# Tuning a minibinder against an ABC transporter ATP-binding protein

The chemical problem at this site is that greasy and charged groups sit side by side. The target, an ABC transporter ATP-binding protein, presents phenylalanines, leucines, a methionine and a tryptophan among lysines and arginines. A binder has to cover the nonpolar surface without stranding charges away from water.

Target sequence: MASIELKNITKIFRDAKRKRDLLAIDDVSLSVEPNQFLCLLGSSGCGKSTLLNMIAGFEKPTGGSVTVGGKPVDGPGADRGMVFQQANLMPWLPVWENVAFHLRLKGWRKADRRAAAQEYIDMVGLRGFENHFPAELSGGMSQRVGIARALLLNPQVILMDEPFAALDAQTKMDMQEELVAIWQKQRCTIVFVTHSVDEALVLGTQVAVLTSRPGRVRELIDLDLPRPRDITSRQFNDHKRHILNLIREEGMQQRREARPDSLAASRLGATA

Starting 71-residue minibinder: MTNAERLLRIVKLMLRGESEAAEAEMAKLYPKIPYSGIEALINLARAGGIKPDELTFETLREMYPIADKLN

All structures and binding changes here are computed, and none has been checked by experiment. Each trial is compared with the parent sequence, meaning the best design so far. Residues belong to the binder unless assigned to the target.

## Trial 1: P65F

P65F is predicted to impair binding severely. In the parent, this loop proline rests against target W92, but the mutant cannot be placed reliably on the target. Phenylalanine may be too bulky here, or the loop may need proline's rigidity. The parent stays.

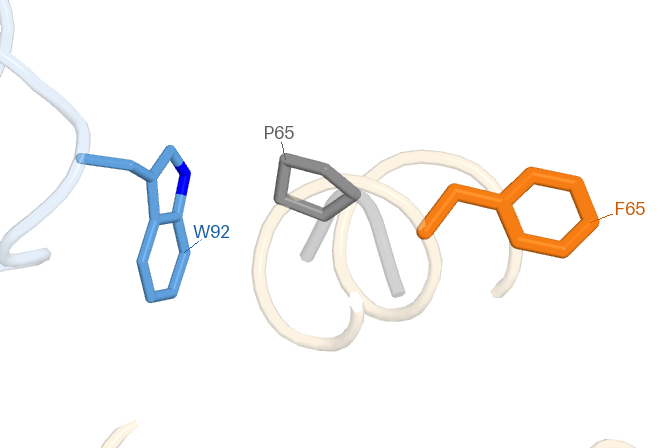
P65F beside target W92, with the old side chain gray, the new one orange and target residues blue. In every panel, a dashed line is a polar contact in that particular model; a bond that most other predictions lack is treated as absent in the text.

## Trial 2: N43L, E54M, E62K

The predicted effect of these mutations is weaker binding. In the parent, N43 on helix 3 touches target F84, loop residue E54 has no steady partner, and E62 on helix 4 forms a salt bridge with target R104. The mutant's position is uncertain. Putting lysine opposite arginine is a plausible culprit, though it isn't tested alone. None is kept.

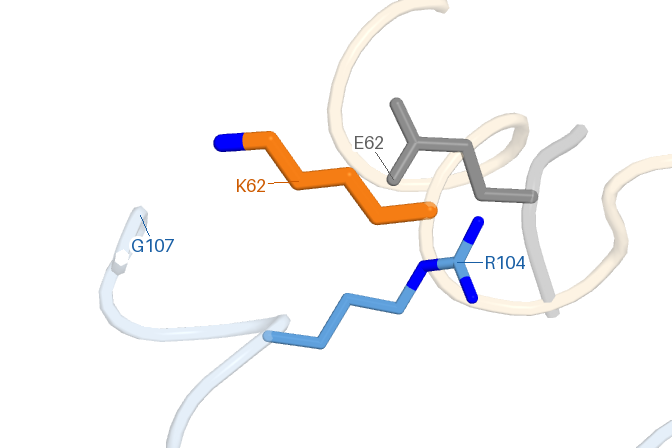
E62K with target R104 and G107.

## Trial 3: T59M

T59M yields a binder predicted to grip the target much more firmly. Both threonine and methionine reach from helix 4 to target L105, but methionine is longer, more flexible and less polar, so it probably covers the leucine better. R46 also gains contact with target F84. This becomes the parent sequence.

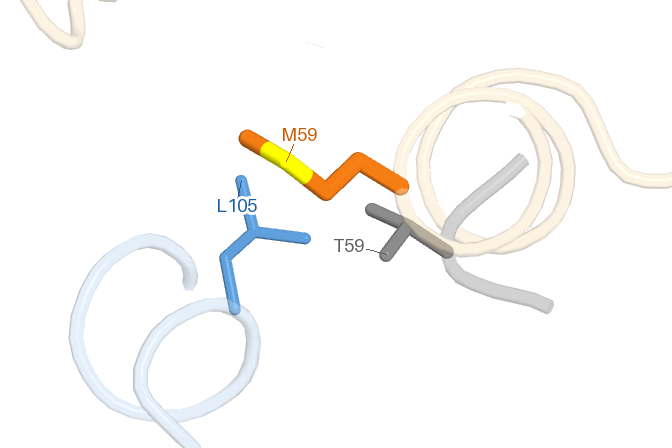
T59M beside target L105.

## Trial 4: R46K

After R46K, the binder is expected to bind as before. Either side chain lies against target F58 and F84 from helix 3, suggesting that a long, positively tipped chain suffices. Meanwhile P52 replaces L15 against target P76. The parent keeps arginine.

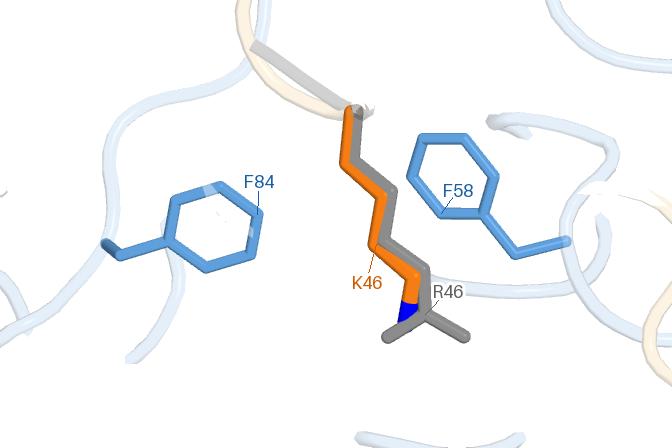
R46K with target F58 and F84.

## Trial 5: M59F

For M59F, the computed outcome is strongly negative. Methionine's contact with target L105 gives way to a complex with no dependable arrangement. Hydrophobicity alone seems insufficient: a rigid ring probably cannot adapt to this space as methionine does. M59 stays.

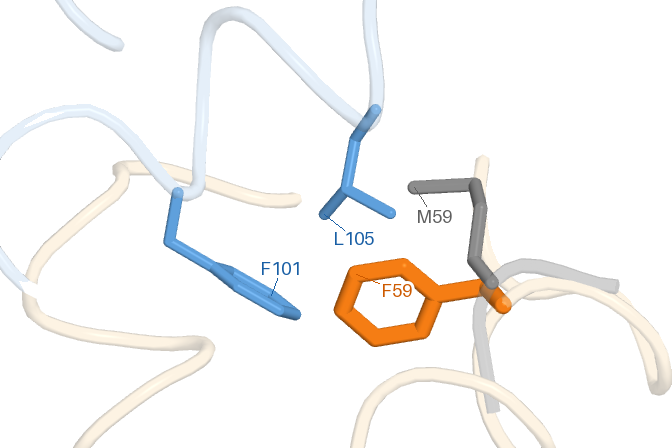
M59F with target F101 and L105.

## Trial 6: I50V, K51G

With I50V and K51G, the target is expected to find the binder a far looser partner. In the parent's loop, I50 touches target H102 and K51 hydrogen-bonds to the backbone of target P76. No trustworthy binding mode emerges for the mutant. Valine shortens the reach, while glycine removes a side chain and loosens the loop, so either could be responsible. Both are dropped.

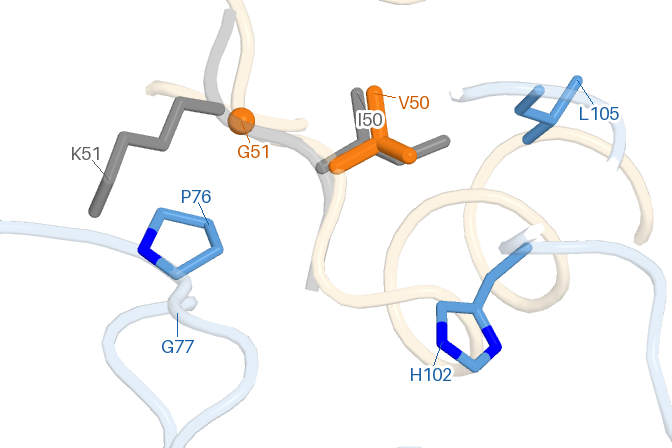
I50V and K51G with target P76, G77, H102 and L105.

## Trial 7: M63K

M63K is predicted to do serious harm to binding. M63 on helix 4 nestles against target F101 and L105, whereas the mutant docks differently, its lysine only grazing target E59. Burying a charge in that nonpolar patch is presumably too costly. M63 stays.

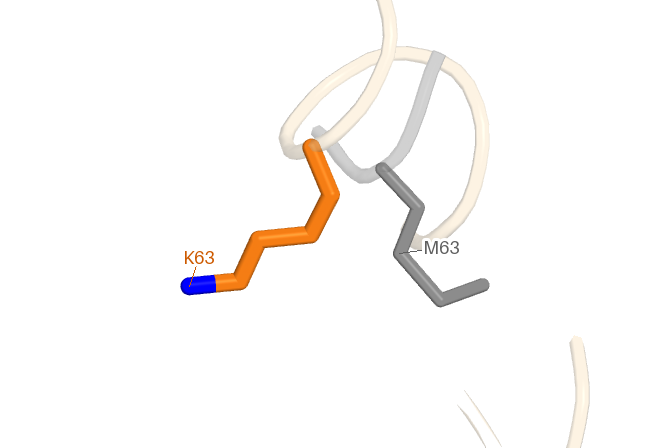
M63K, with the old binder laid onto the new pose.

## Trial 8: L44Y, R46K

The computed effect of this pair is stronger binding. L44 on helix 3 touches target M90 and F101; tyrosine keeps M90 and trades F101 for target N88 and W92. Its polar-tipped ring plausibly suits that mixed surface. K46 retains arginine's contacts and made no apparent difference alone, so tyrosine probably deserves the credit.

Elsewhere, E18 gains a salt bridge with target K60, N43 meets target N88, and L15 moves from target P76 to F58. K51 loses its hydrogen bond, and M63 leaves target L105. Both mutations enter the parent sequence.

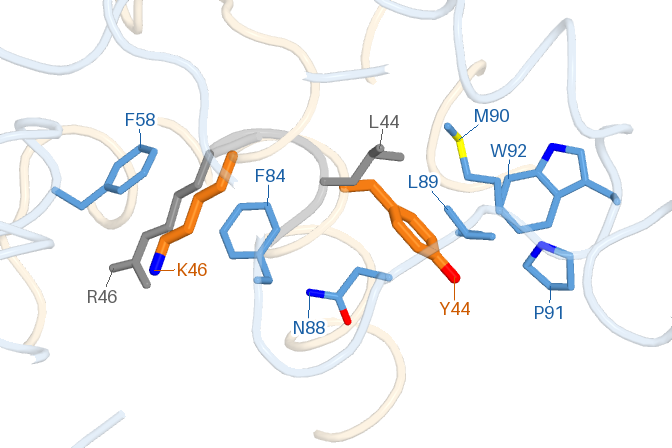
L44Y and R46K with target F58, F84, N88, M90 and W92.

## Trial 9: N43D, E54A, E62K

These mutations yield a binder predicted to hold on far less firmly, with no clear placement. In the parent, N43 touches target N88, E54 now pairs with target K106, and E62 lies along target F101 and L105 while pairing with R104. Removing the acids from those salt bridges could explain the loss, although N43D may contribute. The parent is unchanged.

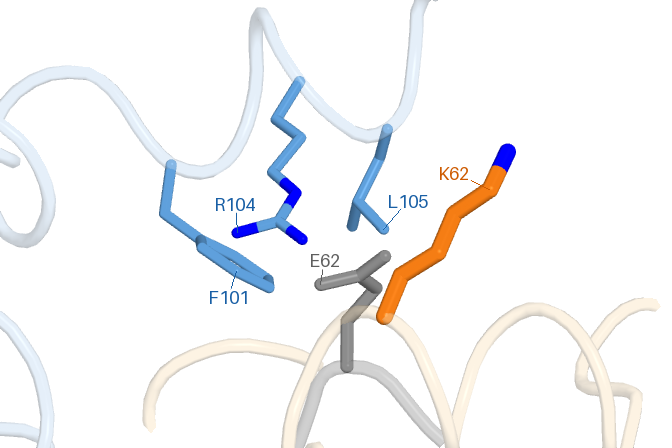
E62K with target F101, R104 and L105.

## Trial 10: Y44R, K46I

After Y44R and K46I, the binder is expected to bind much more loosely. Y44's contacts with target N88, M90 and W92, and K46's with target F58 and F84, have no reliable counterpart in the mutant. Arginine brings charge to a largely nonpolar spot, and branched isoleucine lacks lysine's reach; either could hurt. Neither is kept.

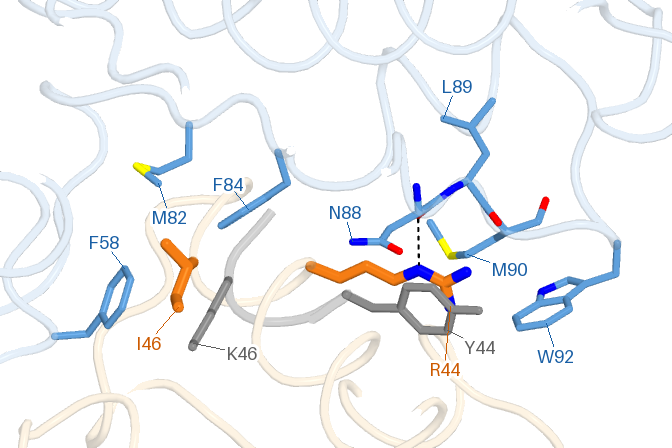
Y44R and K46I with target F58, F84, N88, M90 and W92.

## Trial 11: F57M

The computed outcome for F57M is essentially flat. Neither residue at this helix 4 position touches the target steadily, which fits the result, although E62 loses contact with target L105. F57 remains.

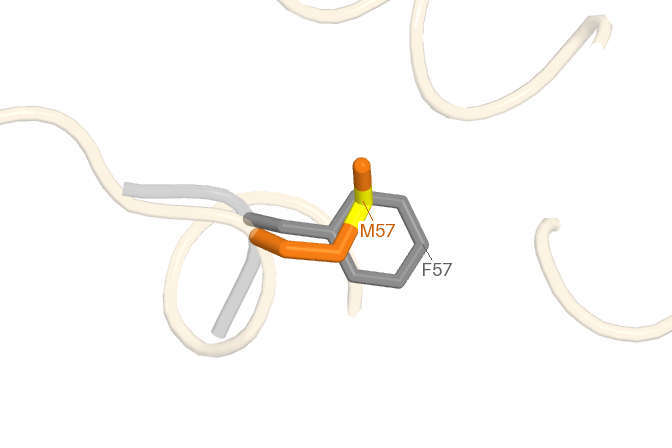
F57M, with no target residue close enough to draw.

## Trial 12: E62D, P65T

With E62D and P65T, the target is predicted to find the binder a much looser partner. The parent has E62 against target F101, R104 and L105, and P65 against target W92; the mutant's docking is unresolved. Aspartate keeps the charge but may be too short, and threonine gives up proline's ring. Their effects can't be separated, and both are discarded.

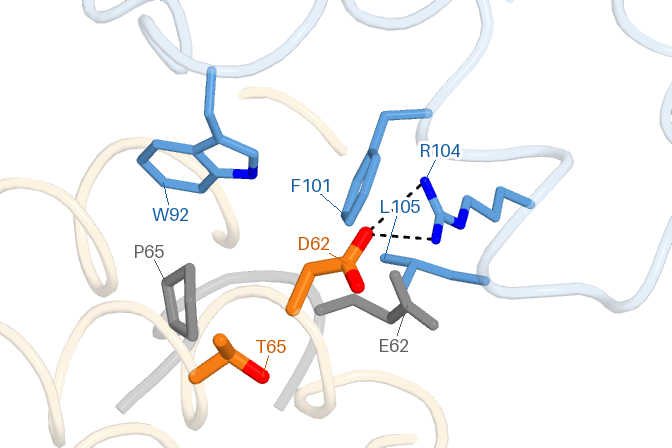
E62D and P65T with target W92, F101, R104 and L105.

## Trial 13: K51S, E62R

This pair is expected to weaken binding greatly. Position 51 only brushes target P76 and G77, before and after. R62 touches target L105 and makes backbone-mediated hydrogen bonds with it and R104, but the salt bridge and the contact with target F101 disappear. N43 and Y44 also leave target N88, amid other shifts. Charge reversal is the likelier cause, though it isn't isolated. The parent stands.

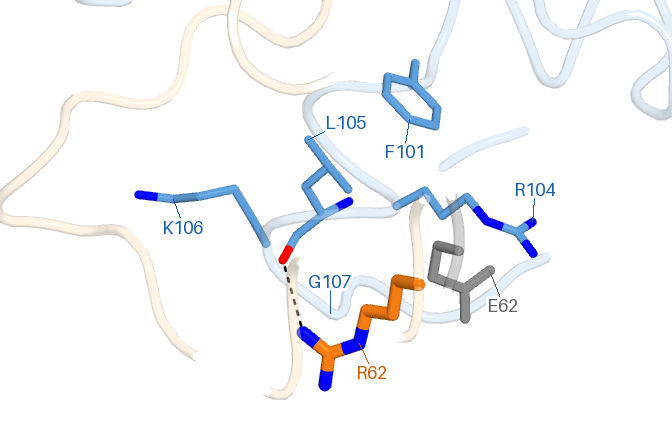
E62R with target F101, R104, L105, K106 and G107.

## Trial 14: E18D, A40N, G48S

The modelled effect of these mutations is tighter binding. Loop residue D18 keeps glutamate's salt bridge with target K60. On helix 3, position 40 still has no steady partner, and S48 keeps glycine's backbone hydrogen bond to target H102. The contacts don't explain the gain or single out a mutation. All are carried forward.

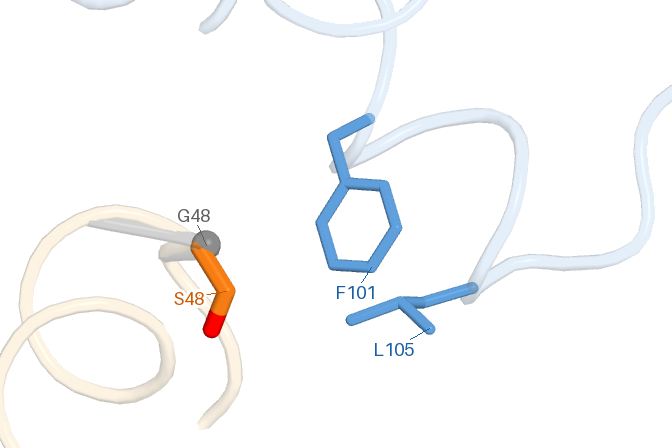
G48S with target F101 and L105.

## The resulting design

The best design combines E18D, A40N, L44Y, R46K, G48S and T59M. It has a confidently modelled interface and is predicted to bind far better than the starting minibinder.

Final sequence: MTNAERLLRIVKLMLRGDSEAAEAEMAKLYPKIPYSGIENLINYAKASGIKPDELTFEMLREMYPIADKLN

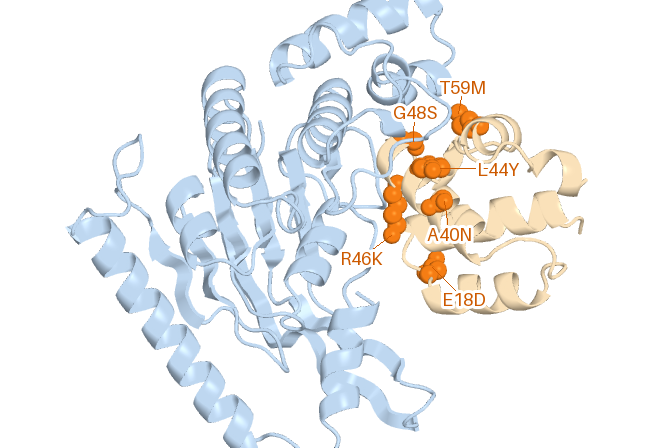
The final complex, with the target pale blue, the binder pale orange and side chains that differ from the start as orange spheres.

## What this target wants

The predictions favor flexible, nonpolar side chains against target F101 and L105, supplied by M59 and M63. They favor tyrosine at 44 against target N88, M90 and W92, proline at 65 against target W92, and lysine or arginine at 46 across target F58 and F84.

Acids complement the target's basic residues: E62 pairs with R104, E54 with K106 and D18 with K60, though none is tested alone. The backbone at 48 hydrogen-bonds to target H102, and neighboring I50 rests against target L105 and K106.

The clearest things to avoid are phenylalanine at 59 or 65 and lysine at 63. Be wary too of replacing E62, trimming positions 50 and 51, or combining arginine at 44 with isoleucine at 46, although that evidence comes only from combined mutations.